# Nanobody substitutions against a Bacteroidota viral A-type inclusion protein

The target is the viral A-type inclusion protein from Bacteroidota, possibly a single domain of it.

Target sequence: MTKGLRTSLLILMLTLFVSVSHSQESGEEPNKMISVMASHDEVMNDMPKLSKLINKLTTRANASYKKEKYELAIKNLKAANQSMVSWMENFSERFDADEMMKGKQLTEEKKKWLLEEEKKIALLKEEIDLSISQAERILNN

Starting nanobody, numbered sequentially rather than by an antibody scheme: QLQLVESGGGLVQAGGSMRLSCAASRNVDSYLVGWHRQAPGKQRELVAKILSSMTHYADSVKGRFTISRDNTKNTVYLQMNSLKVEDTAVYYCAAEVLSDGYDYWGQGTQVTVSS

Backbone model:
């Protein structure tokens, strides 16, 4: 057991209870990584939609005297796509496959990184959703 | 470091209009900037947000409020029209950087809508 467990009021109980307390800690830690990886999969599933919207907007821009709104929506979709790519690259530099897929226990530092990445993927999803919503409004007008 | 300062709050009659300003200490084009509000005894809630030119509104304010930005002044605005008593709250400006997830908050400005 690490020195960190010695400082907890519950560590003696948790030391004797390590196997059962693993379900609480393991459940929370694997659940957060599972949730982040589910968000990753959701982001990946949006990539074809971004491409389709860019193509539709490009066709409209080329045929319209009101090019500026289409070009702005295209710019924002491309920025969202770049943000998706950048996040995925940075995430896989911070975590290895066993940590992502097999429930390997994270160090305390990597637990802090996971909290950061959870926030980042949530903001990335906001950027994606905003860019899609803008594009769809522009295409439907 | 980013600093946010809200202004433009005050007392207004129902049906009236008011514009809030959020002055940023530097350019916030790459930030998700939002207006939030907290009424007495309630949880803080999102009102509107803007990223680049992309906007989103809470259902309770759609069609009445407009979020906008003037990049030459590093300022984000909330134009509030057709104000209702239930819009009474402290309004906060917040900004988040997509790449690192840090939150920046202003101190808030009181909006009071009288009947």
């Amino acid at each position: 057991m690490t020195k960190g467990l010695r400082t907890s009021l519950l560590i003696l109980m948790l030391t004797l209870f390590v196997s059962v307390s693993h379900s609480q800690e393991s459940g929370e830690e694997p659940n957060k990584m599972i949730s982040v990886m589910a968000s990753h999969d959701e982001v990946m599933n949006d990539m074809p939609k971004l491409s389709k919207l860019i193509n539709k907007l490009t066709t409209r821009a080329n045929a319209s005297y009101k090019k500026e709104k289409y070009e702005l929506a295209i710019k924002n979709l491309k920025a969202a796509n770049q943000s998706m790519v950048s996040w995925m690259e940075n995430f896989s530099e911070r975590f290895d496959a066993d940590e992502m897929m097999k429930g390997k226990q994270l160090t305390e530092e990597k637990k802090k990184w996971l909290l950061e990445e959870e926030k980042k993927i949530a903001l990335l999803k906001e950027e994606i959703d905003l860019s899609i919503s803008q594009a769809e409004r522009i295409l439907n007008n | 470091q980013l600093q946010l300062v809200e202004s433009g709050g005050g007392l207004v009659q129902a049906g009236g209009s008011m514009r809030l300003s959020c002055a940023a200490s530097r350019n916030v084009d790459s930030y998700l900037v939002g207006w939030h509000r907290q009424a007495p005894g309630k949880q803080r809630e999102l009102v509107a947000k803007i990223l680049s030119s992309m906007t989103h509104y809470a259902d309770s304010v759609k069609g009445r409020f407009t979020i906008s930005r003037d990049n030459t002044k590093n300022t984000v605005y909330l134009q509030m029209n057709s104000l209702k008593v239930e819009d009474t709250a402290v309004y906060y400006c917040a900004a988040e950087v997509l790449s690192d997830g840090y939150d920046y908050w202003g101190q808030g400005t009181q909006v009071t809508v009288s009947s």

All structures here are predicted, and every binding outcome is computed from their interfaces rather than measured.

## L to W at position 51

With the starting nanobody as the template, L to W at position 51 is predicted to diminish binding. In CDR2, L51 rests against the target's E127 and L130, whereas the mutant cannot be placed reliably. The indole ring is probably too bulky for a space that suits leucine.

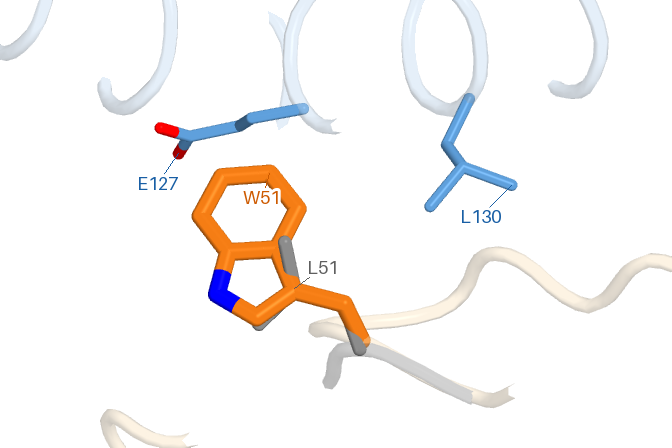
L to W at position 51 is overlaid on the template pose, with the old side chain gray, the new one orange and target E127 and L130 blue. These views use one predicted model apiece and draw its polar contacts as dashes; the description keeps to bonds found in a majority of the models.

## K to H at position 49

The modelled interaction gets weaker with K to H at position 49. This CDR2 lysine forms a salt bridge with target E126, and the mutant has no dependable pose. Histidine is shorter and mostly neutral, so it is unlikely to sustain that pairing.

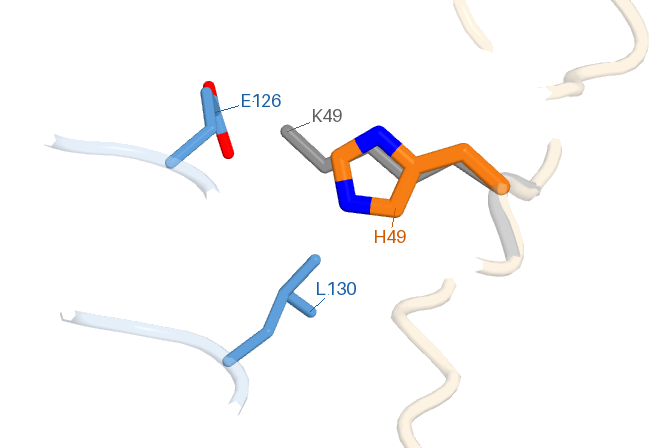
K to H at position 49 is shown on the template pose beside target E126 and L130.

## L to D at position 98

L to D at position 98, in CDR3, brings a predicted loss. The leucine makes a hydrophobic contact with target L123, while the mutant's placement is uncertain. A carboxylate is costly to strip of water and plausibly a poor partner for this nonpolar side chain.

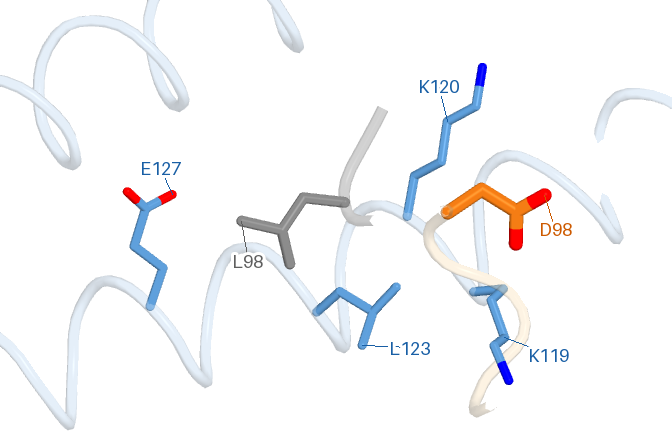
L to D at position 98 is overlaid on the template pose near target K119, K120, L123 and E127.

## S to P at position 52

The mutant with S to P at position 52 is predicted to bind more weakly. S52 only grazes target N76, so its contacts hardly explain the result, and no reliable complex emerges for the mutant. Proline may constrain the CDR2 backbone in a way that displaces its neighbours.

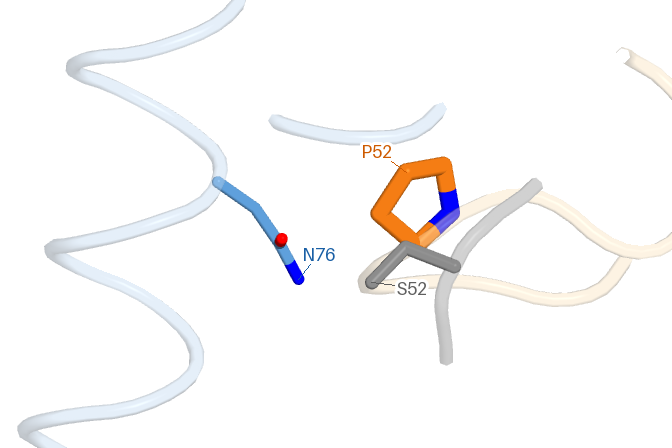
S to P at position 52 appears on the template pose with target N76.

## S to I at position 53

S to I at position 53 is predicted to diminish binding. This CDR2 serine lies against target L72 and hydrogen bonds to target N76 and Q134. The mutant's pose is unresolved, but isoleucine lacks the hydroxyl and may crowd a small, partly polar site.

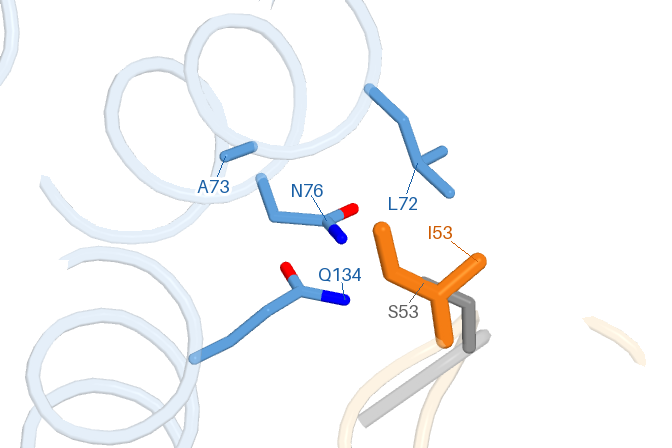
S to I at position 53 is laid onto the template pose among target L72, A73, N76 and Q134.

## L to T at position 32

A predicted loss follows L to T at position 32, in CDR1. The leucine contacts target L123 and E126, whereas the mutant finds no convincing position. Shorter and more polar, threonine probably covers this stretch of helix less well.

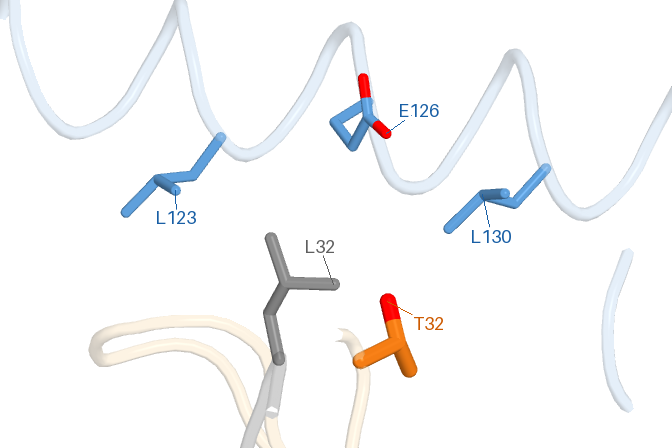
L to T at position 32 is shown with target L123, E126 and L130.

## K to R at position 49

With K to R at position 49, the modelled interaction gets weaker. Arginine keeps the charge that pairs lysine with target E126, yet the mutant cannot be positioned with confidence. Taken with the histidine mutant, this suggests that the site depends on shape as well as charge.

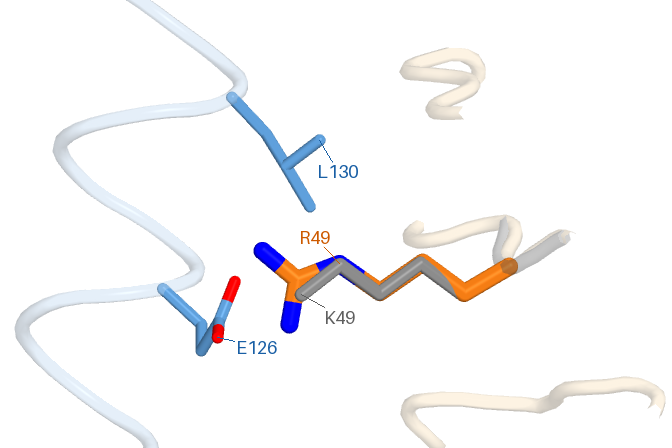
K to R at position 49 is overlaid on the template pose next to target E126 and L130.

## D to E at position 103

The nanobody is predicted to bind more weakly after D to E at position 103. The CDR3 aspartate forms a salt bridge with target K119, while the mutant's contacts are uncertain. An extra methylene may misalign the pair or disturb the loop. The starting nanobody remains the template.

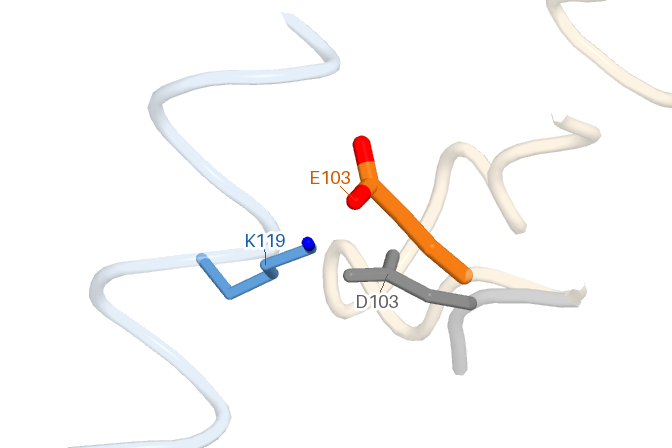
D to E at position 103 is drawn on the template pose with target K119.

## T to Y at position 55

T to Y at position 55 is predicted to boost binding. The CDR2 threonine only brushes target L130 and R137. Tyrosine lies against R137 and makes hydrogen bonds to it, including through the backbone. Its reach and broad ring probably suit the long arginine side chain. This mutant becomes the template.

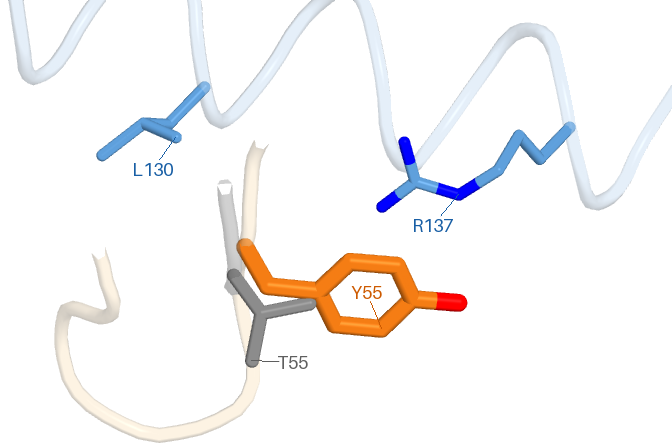
T to Y at position 55 is shown beside target L130 and R137.

## S to R at position 52

S to R at position 52 gives a large predicted gain. In the current template, the serine has no consistent contact with the target. Arginine hydrogen bonds to target N76 and forms a salt bridge with target E127, and the pose shifts. Linking these two helical segments likely anchors CDR2. The template now carries R52 and Y55.

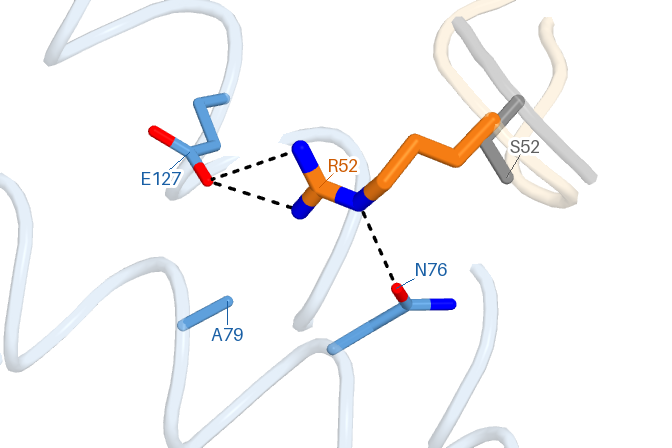
S to R at position 52 appears with target N76, A79 and E127.

## M to N at position 54

The modelled interaction gets much weaker with M to N at position 54. The CDR2 methionine nestles among target N76, L130, S131 and Q134, while the mutant yields no trustworthy pose. Asparagine is probably too short and polar to fill the space that flexible methionine occupies.

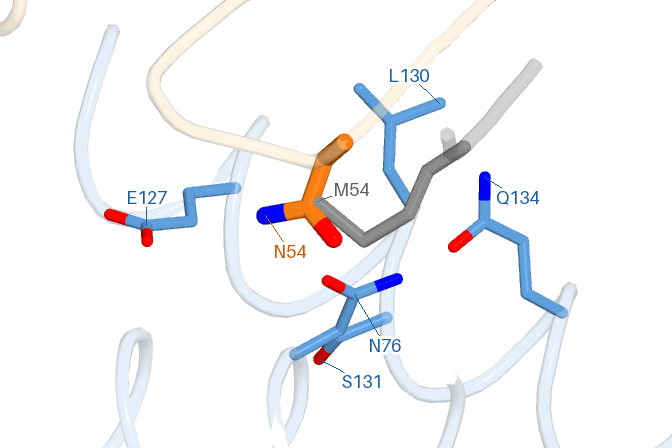
M to N at position 54 is shown among target N76, E127, L130, S131 and Q134.

## Y to H at position 104

Y to H at position 104 leaves predicted binding essentially unchanged. Neither side chain at this CDR3 position keeps a stable contact with the target, which fits a peripheral role. The template retains Y104.

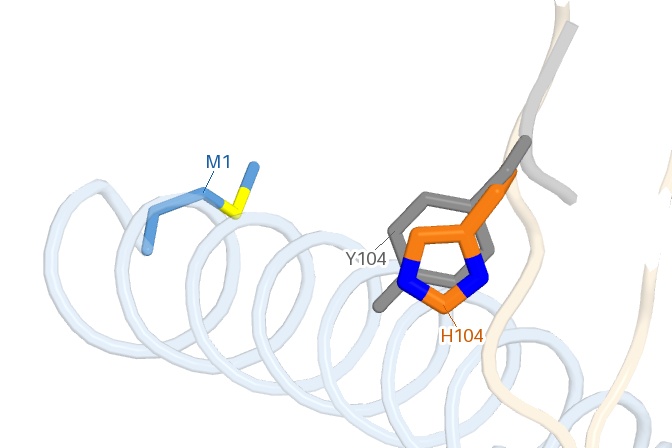
Y to H at position 104 is drawn with target M1.

## Y to E at position 102

The mutant with Y to E at position 102 is predicted to bind more tightly. Neither residue at this CDR3 position touches the target consistently, and the nanobody's L98 loses its contact with target L123. The contacts therefore do not explain the gain, although altered loop shape or longer-range electrostatics could contribute. E102 joins R52 and Y55 in the template.

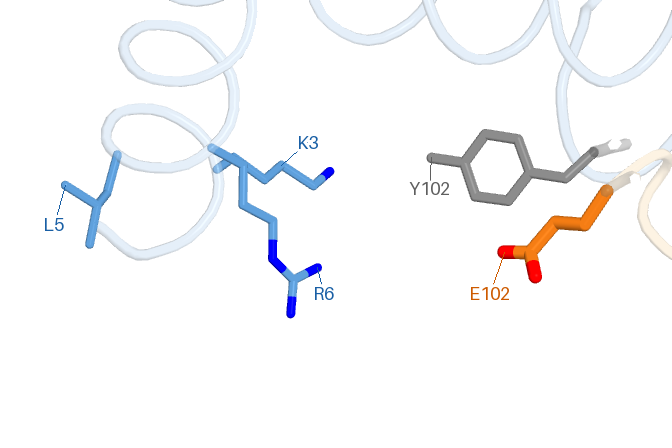
Y to E at position 102 is shown with target K3, L5 and R6.

## Y to Q at position 55

Y to Q at position 55 produces a predicted loss. The template's tyrosine rests on target R137, but glutamine only skims target L130 and R137, much as threonine does. Since glutamine can also form hydrogen bonds, the ring's packing surface seems to be what matters.

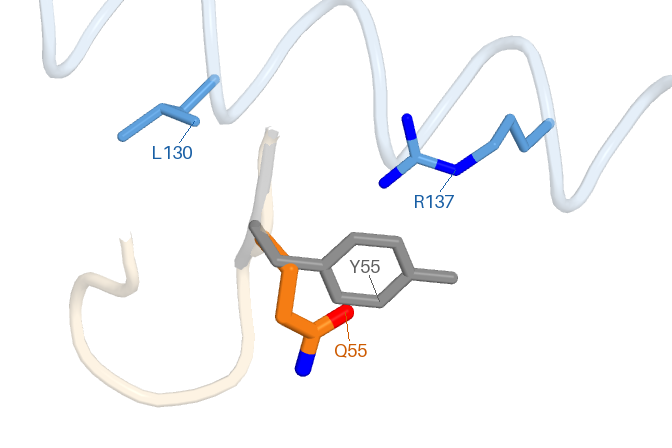
Y to Q at position 55 appears beside target L130 and R137.

## R to L at position 52

R to L at position 52 is predicted to diminish binding sharply. Leucine's side chain can supply neither the hydrogen bond to target N76 nor the salt bridge with target E127, and the mutant has no well-defined placement. Alongside serine and proline, it suggests that this position benefits from a long reach ending in a positive charge.

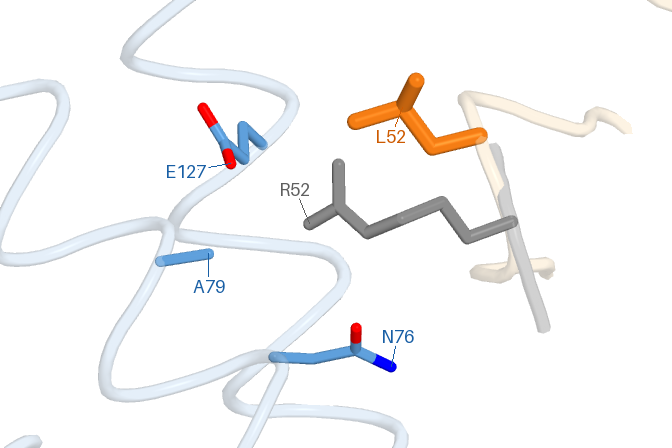
R to L at position 52 is shown with target N76, A79 and E127.

## E to I at position 96

The modelled interaction stays about the same with E to I at position 96, in CDR3. Both side chains lean on target L123, so the charge appears dispensable. Elsewhere, the nanobody's L98 trades target E127 for L123, and the nanobody's L32 loses contact with target E126. These changes may offset one another, and the template keeps E96.

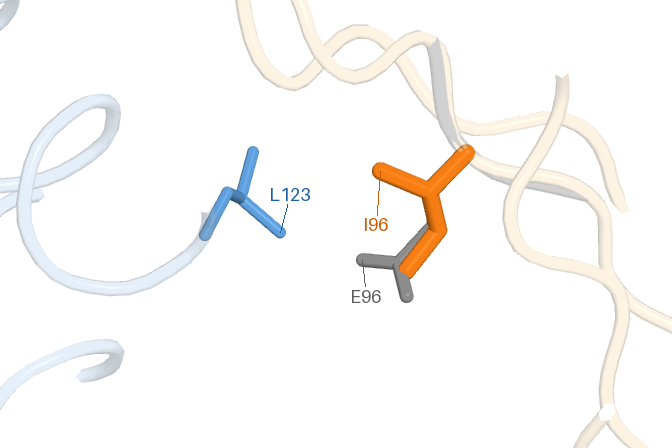
E to I at position 96 is shown near target L123, with the template laid onto the mutant's pose.

## The design with R52, Y55 and E102

The best design combines T to Y at position 55, S to R at position 52 and Y to E at position 102. It is predicted to bind far more tightly than the starting nanobody, and its interface is modelled with confidence.

Final sequence: QLQLVESGGGLVQAGGSMRLSCAASRNVDSYLVGWHRQAPGKQRELVAKILRSMYHYADSVKGRFTISRDNTKNTVYLQMNSLKVEDTAVYYCAAEVLSDGEDYWGQGTQVTVSS

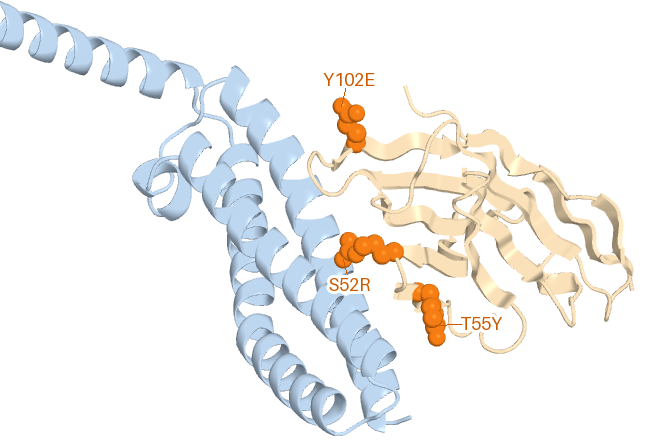
The whole final complex shows the target in pale blue and the nanobody in pale orange, with its substituted R52, Y55 and E102 side chains as orange spheres.

## What this target wants from a binder

The predictions favor an interface carried mainly by CDR2 against the target's helices. Its polar contacts call for lysine at position 49 facing target E126, arginine at 52 reaching target N76 and E127, and a small hydrogen-bonding serine at 53 beside target N76 and Q134. Its packing calls for leucine at 51 against target E127 and L130, a long nonpolar methionine at 54 between the helical segments, and an aromatic tyrosine at 55 against target R137.

Outside CDR2, the predictions favor leucine over the polar replacements tried at positions 32 and 98. They prefer glutamate to tyrosine at 102, for reasons that remain unclear. Aspartate is preferred to glutamate at 103 in the starting nanobody, although its salt bridge is absent from the final interface. Positions 96 and 104 each tolerate the one substitution tried.

The modelled losses argue against large hydrophobic replacements at 51 or 53, proline or leucine at 52, and smaller polar residues at 54 or 55. Even substitutions that preserve charge deserve caution at 49 and 103, where the predictions appear to favor a particular side-chain length and shape.